Student: A phenylalanine, the only one in this glutaredoxin domain-containing protein from Actinomyces, sits in the binding site at the end of a helix.

The target is: MMGTHDHRTPWLDVYTLPSCPQCEQTLHHIDHIGARHRARPLADHPDAQALAAEHHVSSAPVVVAMSPVGLVAGVWGGHRPDLIRAHLEAFSDVPSVWDETEEAAS

The starting minibinder is: SLKYYAKNFEQFYEHRGYYKAIMRLVKGLENAKGEEAKKLRDKIREILLKVAKENKEVAKFIIREVLKIAEERGDEELAELMRRLLEELA

Structure prediction before any mutation:
């Protein structure tokens, strides 16, 4: 039940369409590996629609890969387990840079 | 803008070792003082300039990551260094 915007780790925003086999494959894969993510209908998110258009993404799901600080690191379409793995690997084995800031404030 | 960072995903992935090295230095700054902190900031700058020679846009992405951390941590010297680098690479 962690918030979908945890700024300590990377995550994946997965924007879906109705009746979308690749969306189901993508979410099943993400759930299996235990990665942080949000699943959201593409129709309700103009920002994601704009990103998809800019990146010429023509297949669902539209996946927006988020860095630990909340910057967009990547945008792609379809079921791409290779890109999911690459995104998570790019930020793996990096020490948390926020926990000590909170401790210092206390 | 967010639009810019999405185009560099595979290039960022190719340079992920630099990102990880920089983040270890940023972690080290948490408890560093005086001359040690200066040495860590100097090393961060050195690595970012090397990244920029290979891919300026990947360097800008990493700089923005570090800038956000520096601002949240209240590390104004690191934040100013990152802002200056962004101006130089504009």
């Amino acid at each position: 039940m962690m918030g979908t915007h945890d700024h300590r780790t990377p995550w994946l925003d997965v924007y879906t369409l109705p009746s979308c086999p690749q969306c189901e494959q993508t979410l099943h894969h993400i759930d299996h590996i235990g990665a942080r993510h949000r699943a959201r209908p593409l129709a309700d998110h103009p920002d994601a629609q704009a990103l998809a258009a800019e990146h010429h993404v023509s297949s669902a799901p539209v996946v927006v890969a988020m860095s630990p600080v909340g910057l967009v690191a990547g945008v792609w379409g379809g079921h791409r387990p290779d890109l999911i793995r690459a995104h998570l690997e790019a930020f793996s084995d990096v020490p948390s840079v926020w926990d000590e800031t909170e401790e210092a404030a206390s | 803008s967010l639009k810019y960072y999405a185009k560099n995903f595979e290039q960022f992935y190719e340079h992920r070792g630099y990102y990880k090295a920089i983040m270890r230095l940023v972690k080290g700054l948490e408890n560093a003082k005086g001359e040690e902190a200066k040495k860590l900031r100097d090393k961060i700058r050195e690595i970012l300039l090397k990244v920029a020679k290979e891919n300026k846009e990947v360097a800008k992405f990493i700089i923005r990551e570090v800038l956000k951390i520096a601002e949240e941590r209240g590390d104004e010297e690191l934040a100013e260094l990152m802002r200056r680098l962004l101006e130089e690479l504009a």

How do they meet?

Tutor: All structures and binding outcomes here are computed predictions, not experimental measurements. That phenylalanine is the target's F91. The binder's first helix lies along the target helix carrying it and the loop beyond, while its third helix meets target V69, L71 and W98.

Student: What does R16M+E30F+R64K do to the starting binder?

Tutor: It gives a predicted loss, so the start remains the running best. In the first helix, M16 reaches target F91 but gives up arginine's salt bridge to E89, and F30 trades a like-charge pairing with target E100 for contact with V97. Position 64 stays peripheral. The binder moves, and no single change can be blamed.

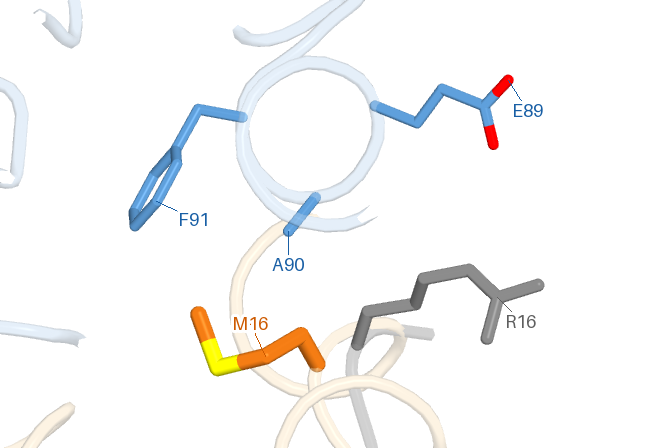
R16M is shown with the old side chain in gray, the new one in orange, and target E89, A90 and F91 in blue. Each close-up shows one of several predicted models, with close polar atoms joined by dashes; the description keeps to bonds found in a majority of the models.

Student: And R16E alone?

Tutor: A large predicted loss. The binder can no longer be placed reliably. An acid replaces the salt-bridge partner of target E89, so repulsion is a plausible cause.

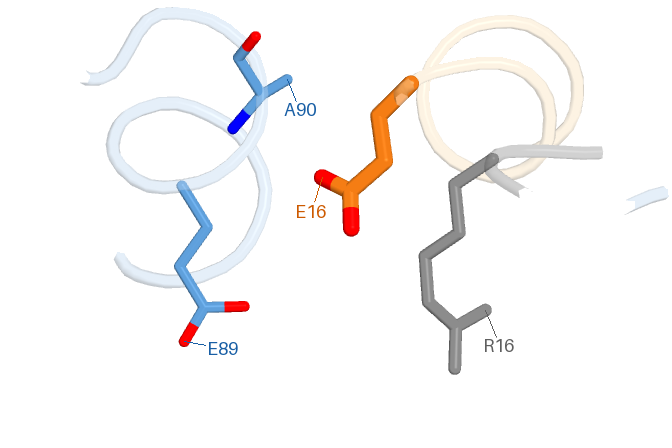
R16E is shown with target E89 and A90.

Student: How does A6P+E10L+R64Y fare?

Tutor: It brings a predicted gain, and all three changes enter the running best. Binder E10 has no steady partner, whereas L10 rests against target L83, a natural hydrophobic pairing. In the binder's opening loop, P6 gives up alanine's contacts with target H55 and V75, while neighboring Y5 gains target V72. Y64 only grazes target L71. The leucine may help, but this trial doesn't isolate it.

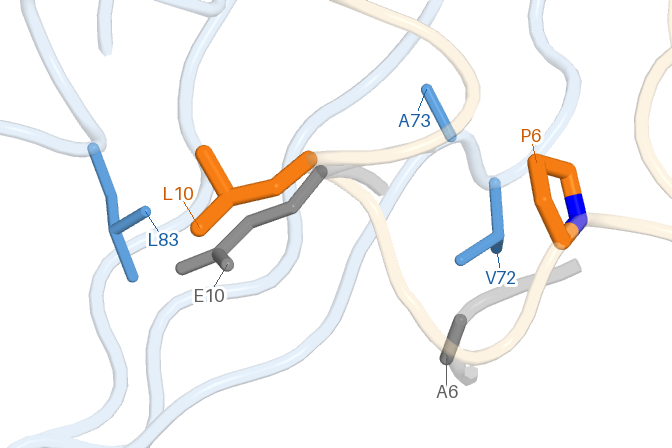
A6P and E10L appear near target V72, A73 and L83, with the old binder laid onto the new pose.

Student: What about Y19M+R24Y in the first helix?

Tutor: That is a predicted loss. M19 keeps target F91 but loses V94, and Y24 lacks arginine's contact with target P95. The binder also repositions, and its Y13 and K20 lose hydrogen bonds, so the cost may extend beyond the changed residues.

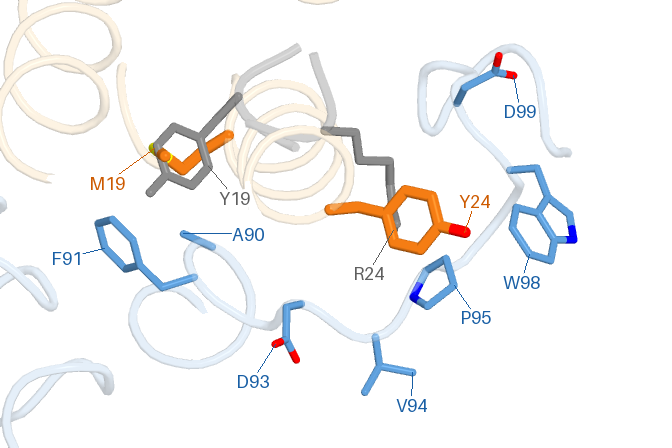
Y19M and R24Y are shown with target F91, D93, V94 and P95.

Student: What comes of Y13E+I69F+R73Q?

Tutor: The predicted loss is large. Binder Y13 touches target A86 and A90 and hydrogen-bonds to E89, while E13 finds no lasting partner. In the third helix, F69 loses isoleucine's contacts with target V97 and W98, and Q73 loses a marginal one. Both helices give something up, so the blame can't be assigned.

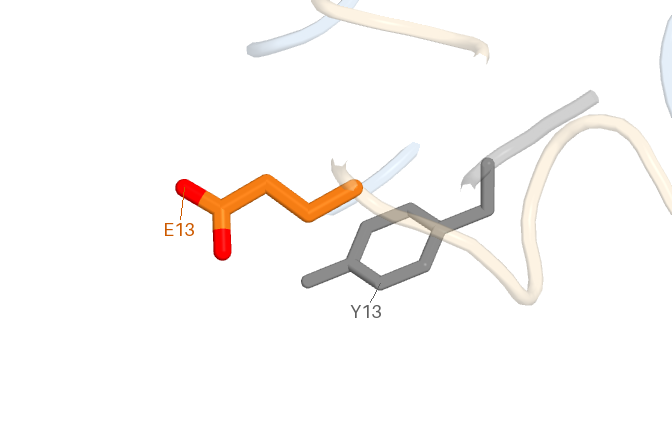
Y13E appears with the old binder laid onto the new pose and no target residue close enough to draw.

Student: And K20N?

Tutor: This single change causes a large predicted loss. The lysine lies along target A90 and V94 and hydrogen-bonds to S92 and the backbone of E89. Asparagine only brushes target A90 and D93, and the binder moves. It is probably too short to reach those acceptors at the helix end.

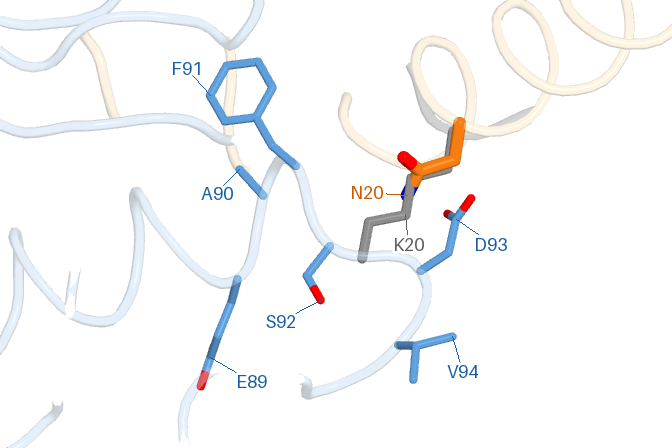
K20N is shown beside the target stretch from E89 to V94.

Student: How about P6I+E65F?

Tutor: A predicted loss. Binder position 6 makes only light contact either way. In the third helix, F65 adds contact with target P68 and F91 but cannot make glutamate's hydrogen bond to S67. The binder settles differently, and its K20 and K68 lose hydrogen bonds too.

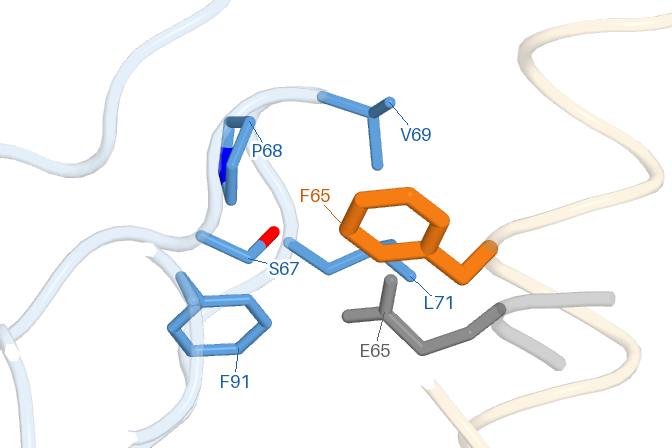
E65F is shown with target S67, P68, V69, L71 and F91.

Student: What does R16S do?

Tutor: It yields a predicted gain and joins the running best. By now the arginine only touches target A90, with no salt bridge, and serine keeps that contact. Nearby, binder Y13 switches its hydrogen bond from target E89 to H87. A small side chain may let the helices settle together more comfortably.

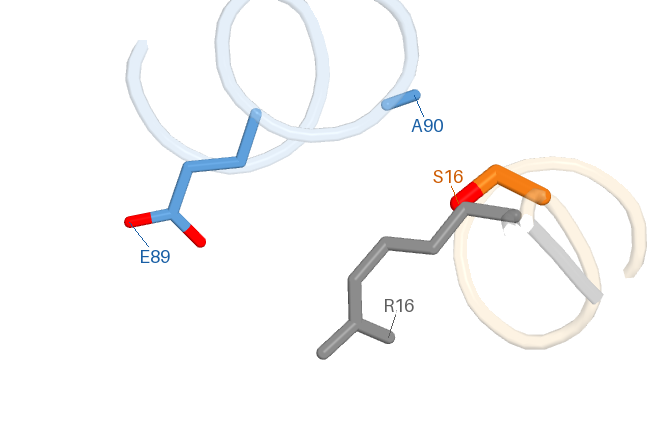
R16S is shown with target E89 and A90.

Student: And E65F by itself?

Tutor: The result is a predicted loss. Again the ring reaches target P68 and F91, the hydrogen bond to S67 disappears, and the binder moves. Farther off, binder Y5 and K20 lose hydrogen bonds. Accommodating the ring seems to disturb the wider fit.

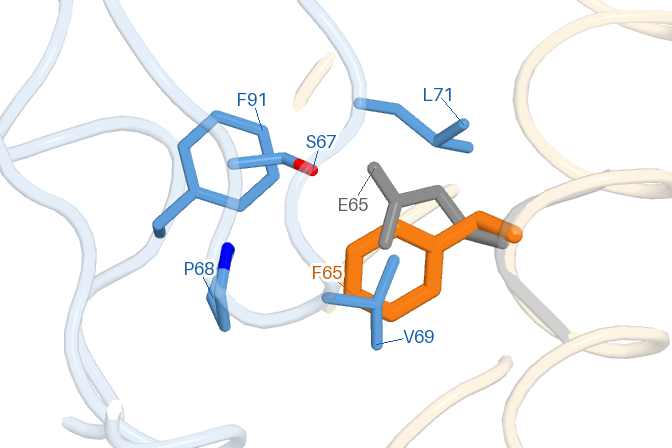
E65F appears near target S67, P68, V69 and F91, with the old binder laid onto the new pose.

Student: What happens with F12Y?

Tutor: A large predicted loss follows. Binder F12, in the first helix, sits against target F91, whereas tyrosine holds no steady contact. The only difference is a hydroxyl, which this nonpolar spot probably has no room or partner for.

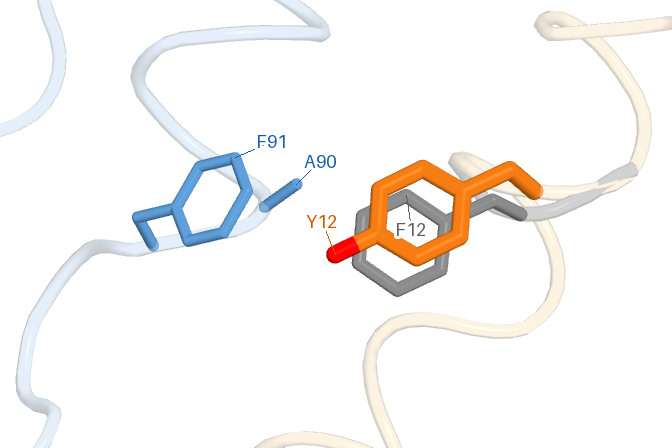
F12Y is shown with target A90 and F91.

Student: And F61L in the third helix?

Tutor: It comes out as a predicted loss. Phenylalanine spans target L71, A73 and F91, but leucine keeps only L71. Being hydrophobic is apparently not enough without the ring's reach.

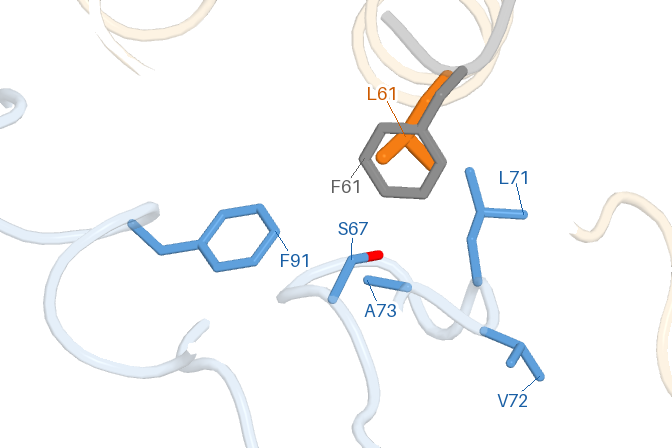
F61L is shown with target L71, A73 and F91.

Student: Where does S16F lead?

Tutor: To a large predicted loss. F16 keeps target A90 and adds F91, but binder F12 loses its own contact with F91, and binder K20 loses target A90 and a hydrogen bond to S92. The new ring appears to crowd out its neighbors.

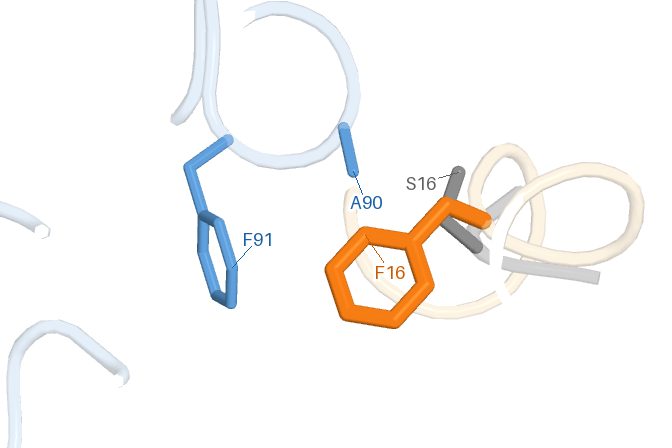
S16F is shown with target A90 and F91.

Student: What about Y13E alone?

Tutor: Also a large predicted loss. Tyrosine's contacts with target A86 and H87 vanish, hydrogen bond included, and glutamate makes no steady replacement. A shorter, charged side chain presumably cannot cover this face of the target helix.

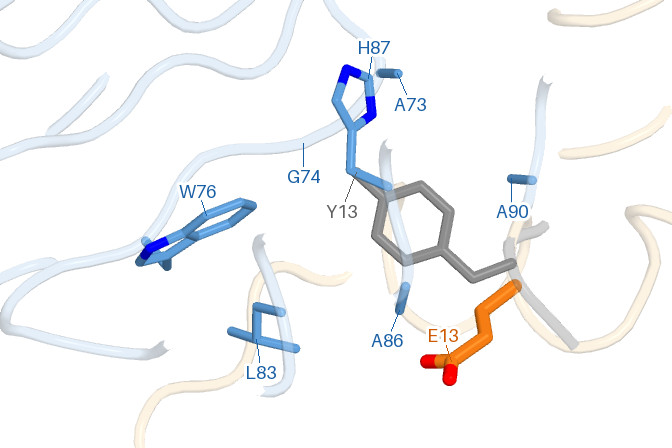
Y13E is shown with target W76, L83, A86, H87 and A90.

Student: How does P6S+F61L+R73I compare?

Tutor: It shows a large predicted loss. L61 again lets go of target A73 and F91, while binder positions 6 and 73 remain marginal. Elsewhere, binder K20 and I69 lose target V94 and V97, respectively. F61L probably contributes, but contacts at the other changed positions don't explain the further drop.

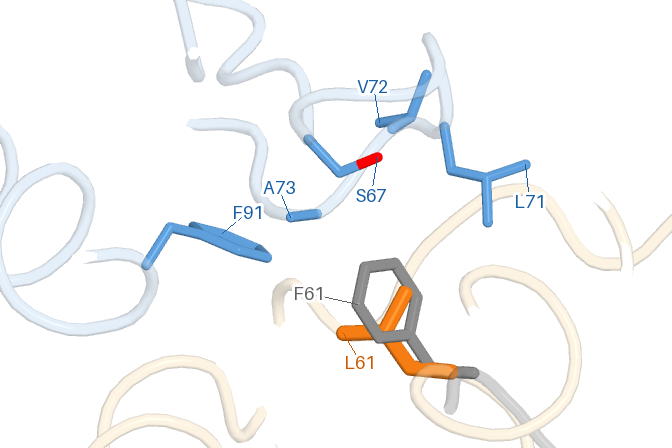
F61L is shown with target S67, L71, V72, A73 and F91.

Student: And Y13I+K20N?

Tutor: Here too the predicted loss is large. No reliable arrangement emerges, so there are no new contacts to read. Both original side chains hydrogen-bond to the target, and since K20N is already costly alone, this says little about isoleucine.

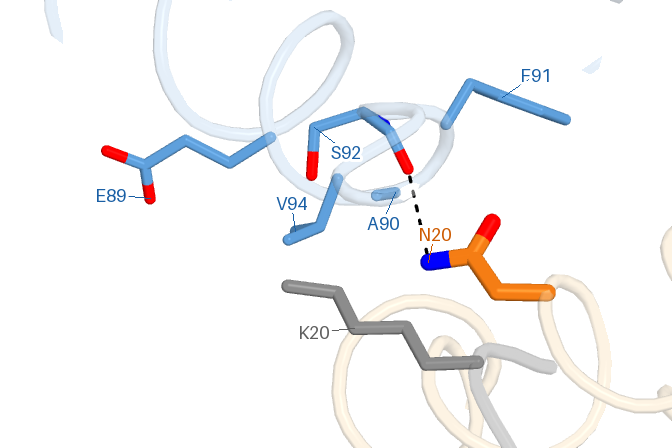
K20N is shown with target E89, A90, S92 and V94.

Student: What does F9P+M23I do?

Tutor: It produces a predicted gain and becomes the running best. Binder F9 touches target G74, V75, W76 and L83, while P9 keeps only G74. I23 retains target V94 but drops V97. However, the backbone of binder K7 gains a hydrogen bond to target H55, and binder L10 and E72 pick up target L83 and W98, respectively. Proline is often tolerated near a helix's start and may let its neighbors approach, though neither change is tested alone.

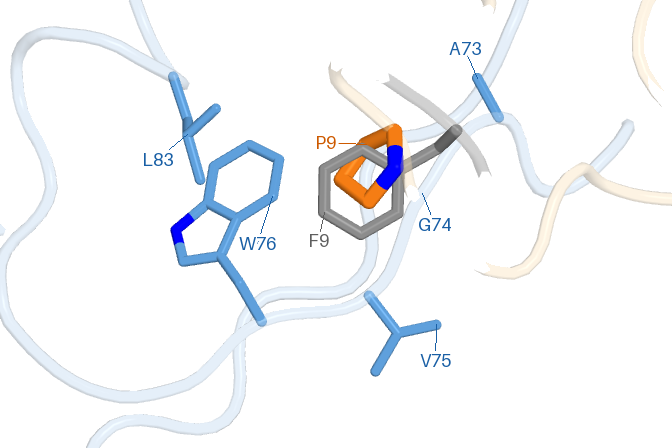
F9P is shown with target G74, V75, W76 and L83.

Student: How about E65M?

Tutor: Essentially a predicted tie, so the running best keeps E65. Methionine loses the hydrogen bond to target S67, keeps V69 and reaches F91, which binder F61 then loses. These exchanges may roughly cancel, with a flexible chain fitting more easily than a ring.

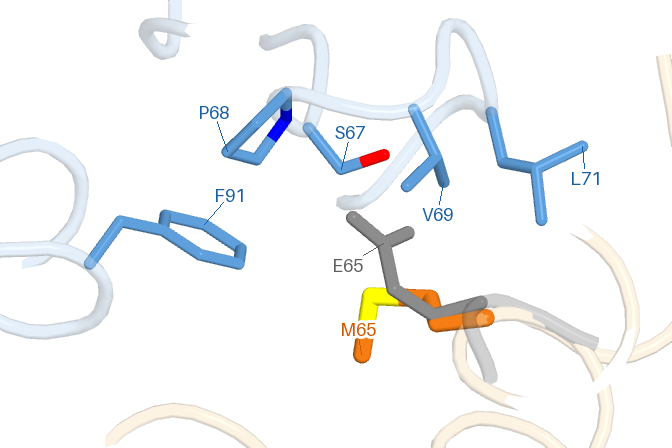
E65M is shown with target S67, V69 and F91.

Student: And L10M+Y13M?

Tutor: That pair gives a predicted loss. M10 still meets target L83. Y13 now spans target W76, L83, A86, H87 and A90, but M13 keeps only A86 and loses the hydrogen bond to H87. That points toward position 13 without proving it.

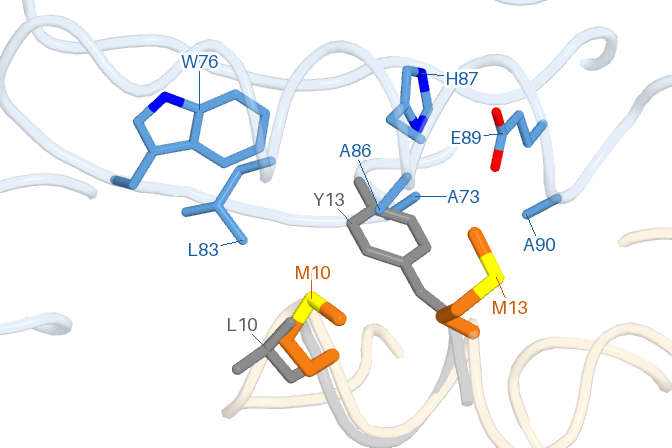
Y13M and L10M are shown with target W76, L83, A86, H87 and A90.

Student: What comes of Y5T+E65W?

Tutor: A large predicted loss. Binder Y5 touches target L51, H55, V72 and A73 and hydrogen-bonds to E54 and H55, while threonine retains only V72. W65 keeps a hydrogen bond to target S67 and broadens its contacts, yet binder K7, F12 and I23 all lose interactions. Either the missing tyrosine or the added bulk could be responsible.

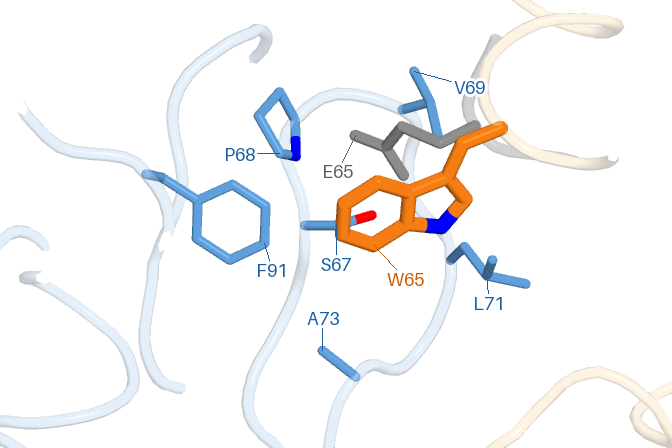
E65W is shown with target S67, V69, L71, A73 and F91.

Student: Which design is best overall?

Tutor: The one carrying A6P+F9P+E10L+R16S+M23I+R64Y, a large predicted gain over the start, with a confidently modelled interface.

Its sequence is: SLKYYPKNPLQFYEHSGYYKAIIRLVKGLENAKGEEAKKLRDKIREILLKVAKENKEVAKFIIYEVLKIAEERGDEELAELMRRLLEELA

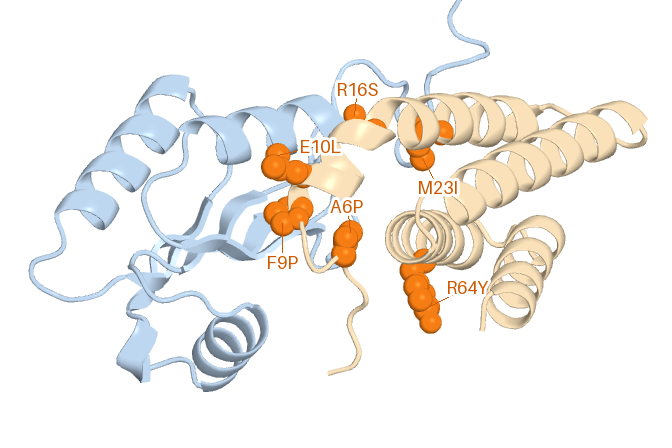
The whole final complex is shown with the target in pale blue, the binder in pale orange, and side chains that differ from the start as orange spheres.

Student: So what does this target want from a binder?

Tutor: The predictions favor phenylalanines at binder positions 12 and 61 against target F91, and a tyrosine at 13 that covers the target helix and hydrogen-bonds to H87. They also favor a small residue at 16, opposite target A90, and a long lysine at 20 reaching the backbone of target E89 and S92. At binder position 65, glutamate and methionine do about equally well.

With less certainty, because the changes come in groups, they favor binder Y5 by target E54 and H55, binder P9 and L10 by target G74 and L83, binder Y19 on target F91, and binder I23, R24 and I69 along the target loop from D93 to W98.

They disfavor glutamate at binder positions 13 and 16, phenylalanine at 16 and 65, an added hydroxyl at 12, and shorter side chains at 20 and 61. In these models, reaching for extra contact with target F91 tends to cost interactions that other binder residues already make.